How can an antibody grip a surface that is rich in glutamates yet interspersed with nonpolar side chains? Covering a carboxylate strips away its water, a cost that a salt bridge or hydrogen bond must repay, while nonpolar groups call for a close fit. That was the problem posed by the target, a Phd/YefM family antitoxin of a type II toxin-antitoxin system from Actinomycetes, at a site made of helices and an adjoining loop.

Target sequence: MSTATFTDLLRKPKEVLAHIDEGQVRITRRDGDDLVILRGHDLDVLEKGVALSSRLIRAIGRNKGDVAAALTDLFAWTGEFTPEELRAYAAEIEQLVYAASELGTFERLLRAQQEWKETAVAYAMGMKPVEPLELPAVPVRVNRP

Starting antibody Fv: VH: QVQLQESGPGLVKPSETLSLTCTVSGFSMTPLSIHWVRQAPGKGLEWLGVINYSGKTNYNTPFTSRLTISVDTSKNQFSLKLSSVTAADTAVYYCAREKPRYLQHWGQGTLVTVSS VL: EIVLTQSPDFQSVTPKEKVTITCRASQSVKKMLHWYQQKPDQSPKLLIKHASILSSGIPSRFSGSGSGTDFTLTINSLEAEDAATYYCQQANSSLWTFGQGTKLEIK

Here is the predicted structure of the unmutated complex.
């Protein structure tokens, strides 16, 4: 995180904003709280990661700590996975949720979530993306290639 | 972040067993399926087989009698053994990590030459 | 076994031109077809997954289309760094297969 004064931003905007590639830029002011400048993408990632993690925490609680069961409750498209794929998906998501605090970003978590969803959609060839669903689990697949 | 590294002898004599190791490293993750792919000099990619994290394997048909893929999860190491090699087995051997149904992370490859 | 046949085997192209490579499967692979780029002395690199989805970090000049048996990789406005061999790969069956490859050279 880089720090600059508001005067620096006004006088040397390109130099101050160049530090955004390293993360956030904190802008100090004489008569107000500090401001923070960050890329819009980084804010979106943070908000989406917090939302996913919050939904997952609640679903894990409802499922007695079973992450795979929690993910199947949240995302109907997981019904496209074999049991082995579901286990691998759950393990990766769990690791990335815990790692987000150490890494300071949810980028890897959200990318992994999207990649697994893409594979599930490719299986279904039109399965709708999962919104927060409270549907019961439904056996939908008995044969896969 | 996820890295795969093949290792093993560069030269193997005909009729002997080719033995390679793939070491997977990176941020703490449960190993997914690992595939082995080879490429003879000047030729295309040839899929050899896969092992999942439970140790279950699936081998390409021509190799079912000669190929063994195994895993040591305590070391994050995967092994390939190919018995009764000939000059036709000279190739660059890759290990690659599956994201379901595609190979996202590849090792750098290791050349194995089968020669007297 | 599902055989993947690429066309052409080789193409010499001028920078900034559009390049199209095809991959035909002997039976349907749905959308379980992926494209890889391999530069000389390098490992293959995933370009496109599930027929049409760009892998992370791949330039937007690359695109893919198709479903079932007929697939296309397109490079709009070819750059010199795109000189490589391109492979399609299917994962619809338990036995994975690659196409024979398409080599692109820059004039």
């Amino acid at each position: 995180m880089s720090t600059a004064t508001f005067t620096d931003l006004l006088r040397k905007p390109k130099e101050v904003l160049a530090h955004i590639d390293e993360g956030q830029v904190r802008i100090t002011r004489r008569d107000g709280d500090d401001l923070v400048i960050l890329r819009g993408h980084d804010l979106d990632v943070l908000e989406k990661g917090v939302a996913l993690s919050s939904r997952l925490i609640r679903a894990i609680g409802r499922n007695k700590g079973d992450v795979a069961a929690a993910l199947t409750d949240l995302f109907a498209w997981t019904g496209e996975f074999t049991p082995e794929e579901l286990r691998a998906y759950a393990a990766e998501i769990e690791q990335l949720v815990y790692a987000a605090s150490e890494l300071g970003t949810f980028e890897r978590l959200l990318r992994a979530q999207q990649e697994w969803k893409e594979t599930a959609v490719a299986y279904a060839m039109g399965m709708k993306p999962v919104e927060p669903l409270e549907l019961p689990a439904v056996p939908v697949r008995v044969n896969r290639p | 972040q996820v890295q795969l590294q093949e290792s093993g002898p560069g030269l193997v004599k005909p009729s002997e067993t080719l033995s390679l190791t793939c070491t997977v490293s990176g941020f703490s993750m449960t190993p997914l399926s690992i595939h082995w792919v080879r490429q003879a000099p000047g030729k295309g990619l040839e899929w050899l087989g896969v092992i999942n994290y439970s140790g279950k394997t699936n081998y390409n048909t021509p190799f079912t009698s000669r190929l063994t893929i195994s895993v040591d999860t305590s070391k994050n190491q995967f092994s390939l053994k190919l018995s009764s090699v000939t000059a036709a087995d000279t190739a660059v051997y890759y290990c690659a990590r599956e994201k379901p149904r595609y190979l996202q992370h590849w090792g750098q490859g290791t050349l194995v030459t089968v020669s007297s | 076994e599902i055989v993947l046949t690429q066309s052409p085997d080789f193409q010499s192209v001028t920078p900034k031109e559009k390049v199209t490579i095809t991959c035909r499967a002997s039976q349907s692979v749905k959308k379980m077809l992926h494209w890889y780029q391999q530069k000389p002395d390098q490992s293959p690199k995933l370009l496109i997954k599930h027929a049409s989805i760009l892998s992370s970090g791949i330039p937007s000049r690359f695109s893919g289309s198709g479903s079932g048996t007929d697939f296309t990789l397109t490079i709009n406005s070819l750059e010199a760094e795109d000189a490589a061999t391109y492979y399609c790969q299917q994962a619809n069956s338990s036995l994975w297969t690659f196409g024979q490859g398409t080599k692109l050279e820059i004039k």

All structures and binding effects described here were computed, and only experiments could confirm them. Residues are numbered sequentially along each chain, rather than by an antibody convention. Each candidate was built from and compared with the working design, the best variant up to that point.

Light H50R was predicted to diminish binding severely. In CDR-L2, the histidine had lain against target Glu118, Thr119 and Ala122 and hydrogen-bonded to Thr119. With arginine, the antibody could not be placed reliably on the target. A positive charge might seem suited to the nearby glutamate, but the long side chain probably could not reproduce the fit of the compact ring.

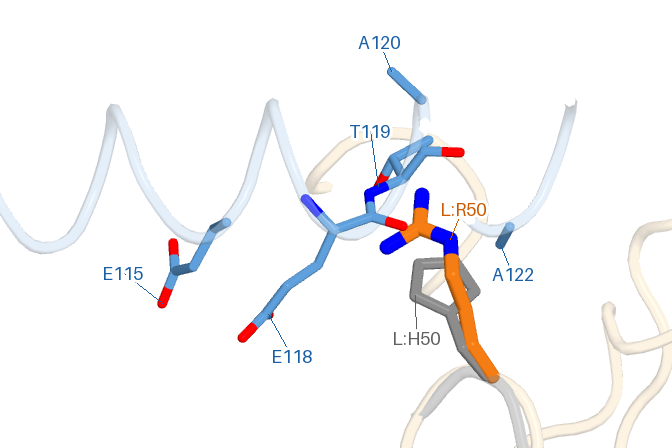
Light H50R is shown with the old side chain in gray, the new one in orange, and target residues including Glu118, Thr119 and Ala122 in blue. Each close-up shows one of several predicted models, with close polar atoms joined by dashes; some don't hold up in repeat predictions, and the text doesn't count them.

With light K31N, predicted affinity increased, and this candidate became the working design. The CDR-L1 lysine had lacked a steady partner, whereas the asparagine hydrogen-bonded to the backbone of target Ala122, a plausible benefit of a short amide. The antibody also shifted: heavy Lys99 met target Trp116, heavy Pro100 met target Glu85, and light Ser56 hydrogen-bonded to target Arg111. In exchange, light Lys49 lost its salt bridge to target Glu115, and light His50 its contact with target Glu118.

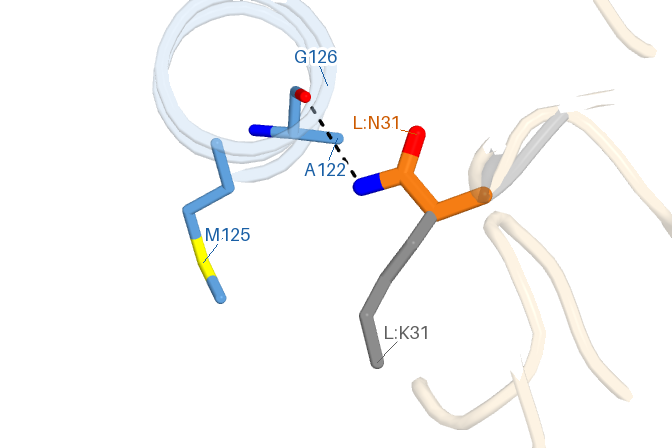
Light K31N is shown beside target Ala122, Met125 and Gly126.

Heavy F27A + heavy P100R + light I53L made a far poorer predicted binder, with no dependable model of the complex. Heavy Phe27 had rested on target Gln95 and Ala99, and light Ile53 on target Glu118. Heavy Pro100, in CDR-H3, had fitted against target Glu85 and Trp116 while its backbone hydrogen-bonded to Thr119. Losing either the aromatic ring or the rigid proline could have been costly, but the replacements were not tested separately.

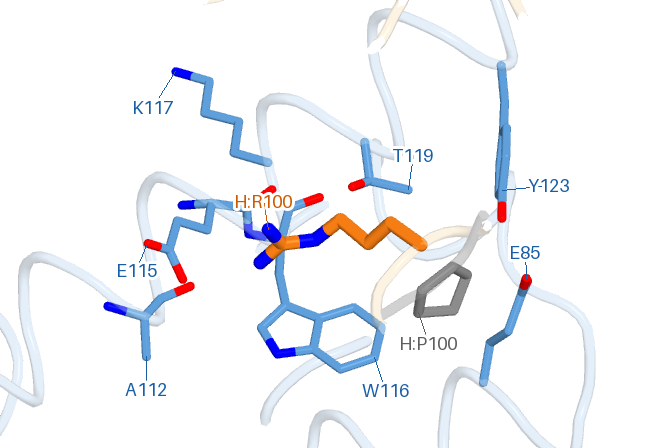
Heavy P100R is shown among target residues including Glu85, Trp116 and Thr119.

Predicted affinity decreased sharply with heavy P100R + light K49H + light H50M, and the binding geometry became uncertain. Besides the proline, this candidate gave up the framework lysine that had paired with target Glu118 and the histidine that had hydrogen-bonded to target Thr119. A mostly neutral histidine is a weak substitute in a salt bridge, and methionine hydrogen-bonds poorly, so any of these changes may have contributed.

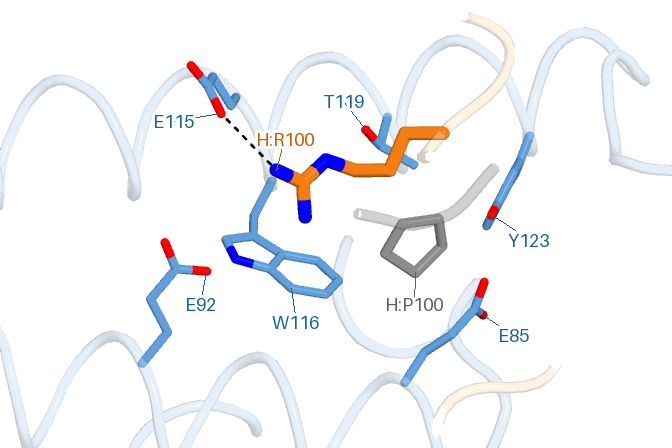
Heavy P100R is shown with target Glu85, Glu92, Glu115, Trp116, Thr119 and Tyr123.

Light K30S left predicted affinity about the same and was not kept. The CDR-L1 lysine had leaned on target Gly126, while serine only grazed Gly126 and Met127. Elsewhere, heavy Phe27 gained contact with target Leu103 and Arg108, and heavy Pro31 with target Ala91. The lysine appeared dispensable, and the added contacts brought no net benefit.

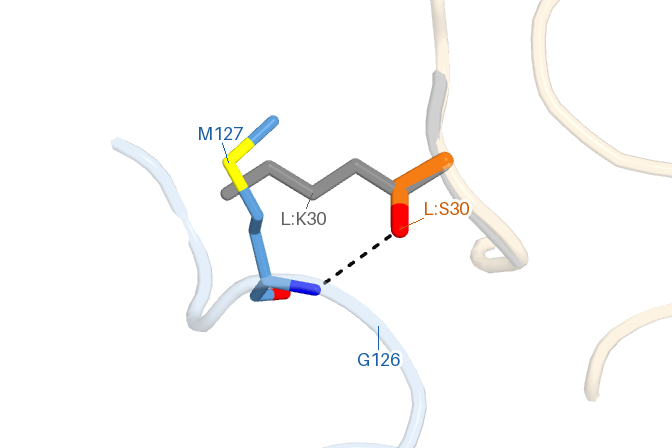
Light K30S is shown next to target Gly126 and Met127.

Light S28W was predicted neither to boost nor to diminish binding appreciably, so serine stayed. Although the antibody's placement changed, neither side chain at this CDR-L1 position engaged the target consistently. A large aromatic ring generally offers little without a surface to cover.

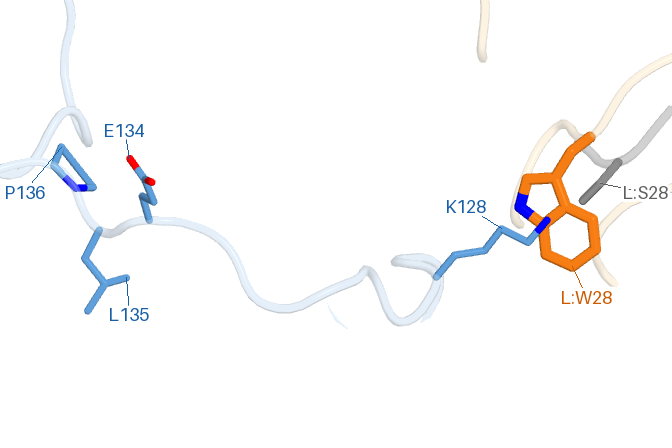
Light S28W is shown with target Lys128, Glu134, Leu135 and Pro136.

Heavy P31G + light S55Q + light N92Y was predicted to boost binding and became the working design. The CDR-H1 proline had sat against target Arg87 and Ala88, whereas glycine merely brushed Ala88. Neither original light-chain residue had made a steady contact; Gln55 now just reached target Glu115, and Tyr92 had no regular partner in this model. As the complex rearranged, the backbone of heavy Gly26 hydrogen-bonded to target Gln95, and light Met32 drew away from target Ala122. Glycine may have let CDR-H1 settle differently, but the gain belonged to the set as a whole.

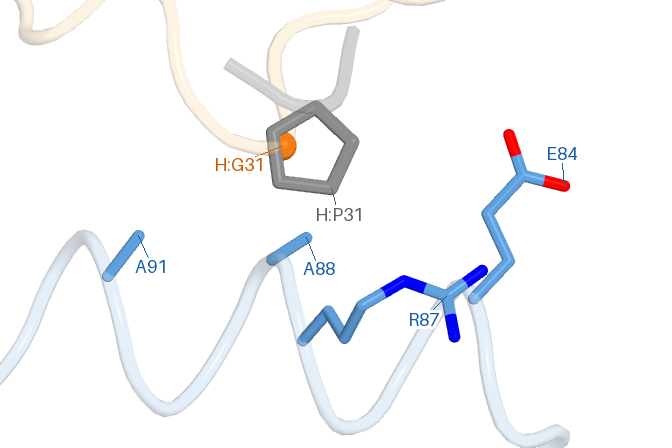
Heavy P31G is shown near target Glu84, Arg87, Ala88 and Ala91.

Heavy Q104L + light K30G + light S93A gave a better predicted binder, and all three replacements were carried forward. Local contacts explained little. Heavy Gln104 had hydrogen-bonded to target Glu115, which leucine only skimmed. Light Gly30 retained a marginal contact with target Met127, and light Ala93 picked up an equally faint one with target Val130. However, the antibody moved, bringing heavy Val50 and Asn52 against target Leu133 and letting heavy Asn58 hydrogen-bond to the backbone of target Pro132. This engagement of the target loop by CDR-H2 may have outweighed the lost bond.

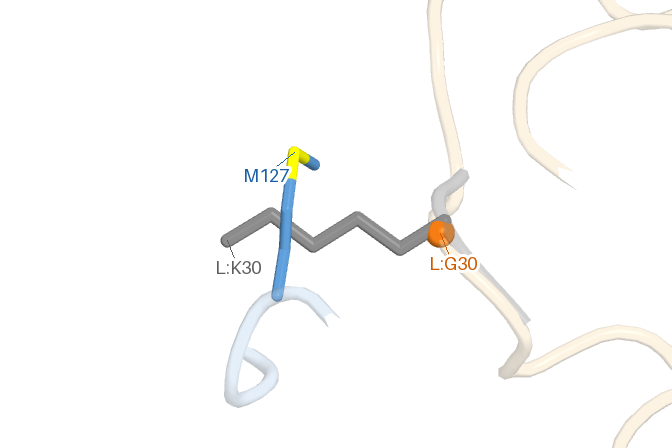
Light K30G is shown beside target Met127.

For heavy N58Q + heavy Y102E + light H50T, predicted affinity decreased steeply, and no trustworthy arrangement emerged. The replacements altered both the amide bonded to target Pro132 and the ring lying on target Thr119 and Ala122. Heavy Tyr102 had made only glancing contact with target Glu115 and Thr119, but a glutamate there risked repulsion from Glu115. The result was consistent with a need for light His50, without isolating it.

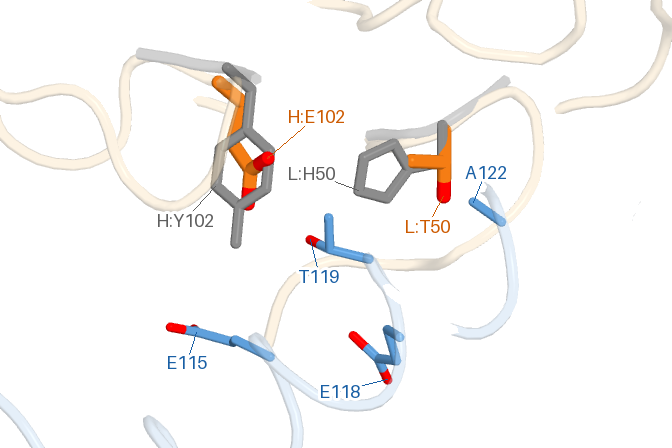
Light H50T and heavy Y102E are shown with target Glu115, Glu118, Thr119 and Ala122.

Heavy F27H + heavy R97Y + light M32I was a poorer predicted binder and was set aside. Heavy Arg97 had formed a salt bridge with target Glu92, which tyrosine hardly reached, and heavy His27 lacked the phenylalanine's close contact with target Gln95. Light Ile32 preserved the methionine's contacts with target Tyr123 and Pro129, making the heavy-chain changes the likelier causes. New packing of heavy Lys99 against target Glu92 and a restored bridge from light Lys49 to target Glu115 did not compensate.

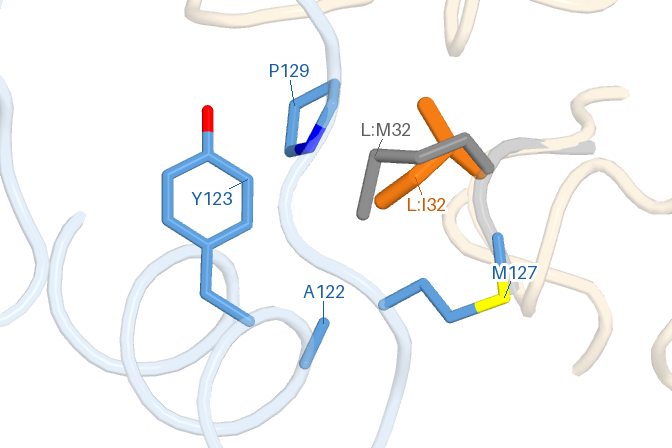
Light M32I is shown amid target Ala122, Tyr123, Met127 and Pro129.

Predicted affinity held roughly steady with heavy N52D, which was not adopted. Both residues rested against target Leu133. Asparagine and aspartate are close in size, so this CDR-H2 contact seemed to depend more on shape than on charge.

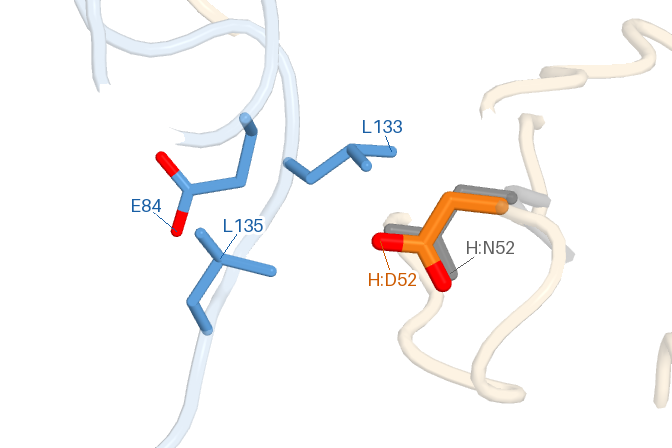
Heavy N52D is shown near target Glu84, Leu133 and Leu135.

Heavy R101Y was predicted to diminish binding, so arginine remained. From CDR-H3, it had stretched along target Tyr123, Pro129 and Pro132 and hydrogen-bonded to the backbone of Val130. Tyrosine kept the Tyr123 and Pro129 contacts but bonded to target Glu131 instead. Heavy Pro100 and light His50 also lost their hydrogen bonds to target Thr119, and light Asn31 its packing against target Ala122. The stiffer ring apparently unsettled neighbors on both chains.

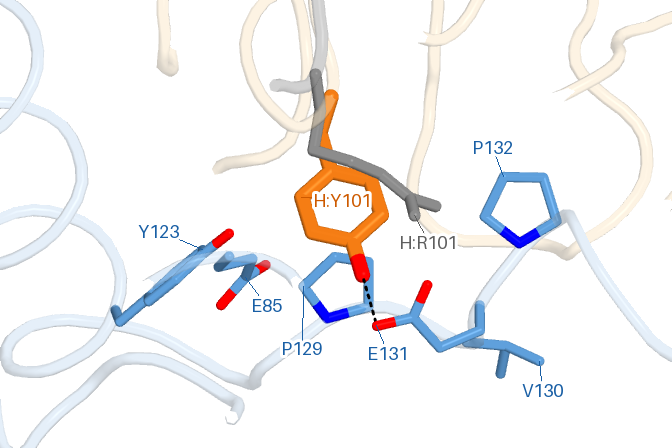
Heavy R101Y is shown with target Glu85, Tyr123 and Pro129 through Pro132.

Heavy S33D + heavy P100A + light I53L produced a much poorer predicted binder that could not be positioned with confidence. Heavy Ser33 had been at the fringe of target Leu133, an unpromising neighbor for a charge. Alanine lacked the proline ring that had fitted against target Glu85 and Trp116, and leucine altered the branching beside target Glu118. Every candidate without heavy Pro100 fared badly, although each also changed light His50 or Ile53, so the proline's importance remained an inference.

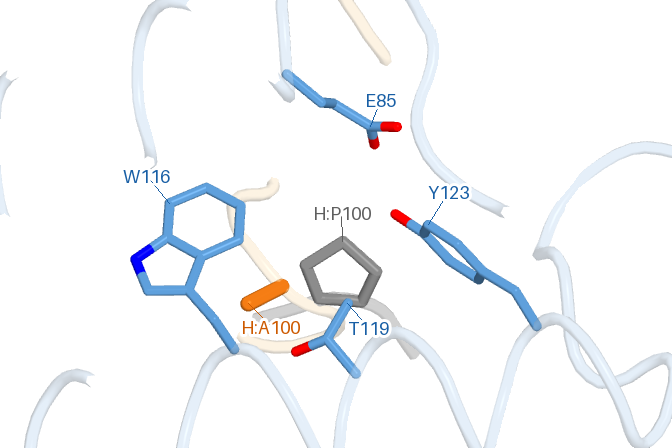
Heavy P100A is shown alongside target Glu85, Trp116, Thr119 and Tyr123.

Heavy S28D made little difference to predicted affinity, and the working design stood. This CDR-H1 position hydrogen-bonded to target Gln95 through its backbone both before and after, which probably explained the tolerance. A new salt bridge between heavy Arg101 and target Glu85 brought no evident advantage.

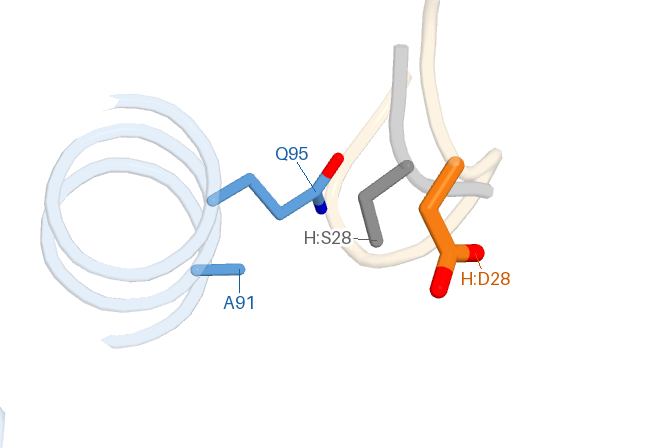
Heavy S28D is shown next to target Ala91 and Gln95.

The best design overall combined heavy P31G + Q104L with light K30G + K31N + S55Q + N92Y + S93A. It was a far better predicted binder than the start, though its interface was modelled with only moderate confidence.

Final sequence: VH: QVQLQESGPGLVKPSETLSLTCTVSGFSMTGLSIHWVRQAPGKGLEWLGVINYSGKTNYNTPFTSRLTISVDTSKNQFSLKLSSVTAADTAVYYCAREKPRYLLHWGQGTLVTVSS VL: EIVLTQSPDFQSVTPKEKVTITCRASQSVGNMLHWYQQKPDQSPKLLIKHASILQSGIPSRFSGSGSGTDFTLTINSLEAEDAATYYCQQAYASLWTFGQGTKLEIK

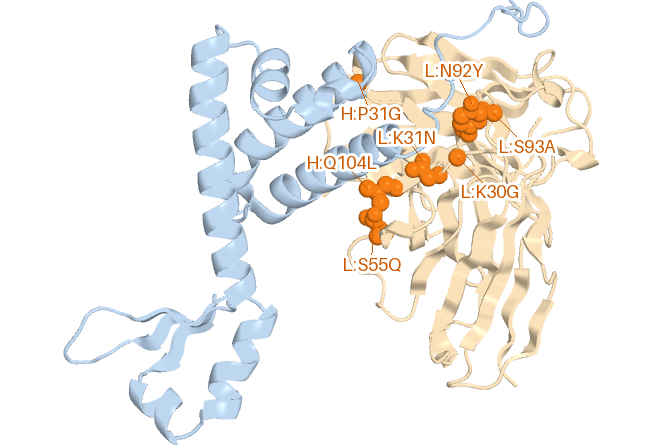
The whole final complex is shown with the target in pale blue, the antibody in pale orange, and side chains that differ from the start as orange spheres.

At the center of this site, the predictions favored compact rings: light His50 against target Thr119 and Ala122 and, less certainly, heavy Pro100 against target Glu85 and Trp116. Nearby, they preferred a short amide at light position 31 that could bond to the target backbone. Positive side chains met the acidic helices, with heavy Arg97 and Lys99 at target Glu92, heavy Lys99 also at target Glu115, and light Lys49 at target Glu118. Heavy Phe27 and light Ile53 supplied packing, while light Gln55 and Ser56 hydrogen-bonded to target Glu115 and Arg111, respectively.

Along the target loop, the predictions favored the long, flexible heavy Arg101, supported by light Met32 and by CDR-H2 contacts with target Pro132 and Leu133. In the final model, light Tyr92 also lay along target Met127 through Val130, although its own contribution was never isolated. Light positions 28 and 30 and heavy positions 28 and 52 tolerated the replacements tried. The predictions argued against arginine at light 50 and tyrosine at heavy 101, and against combinations that removed light His50, heavy Pro100, or heavy Phe27 together with Arg97.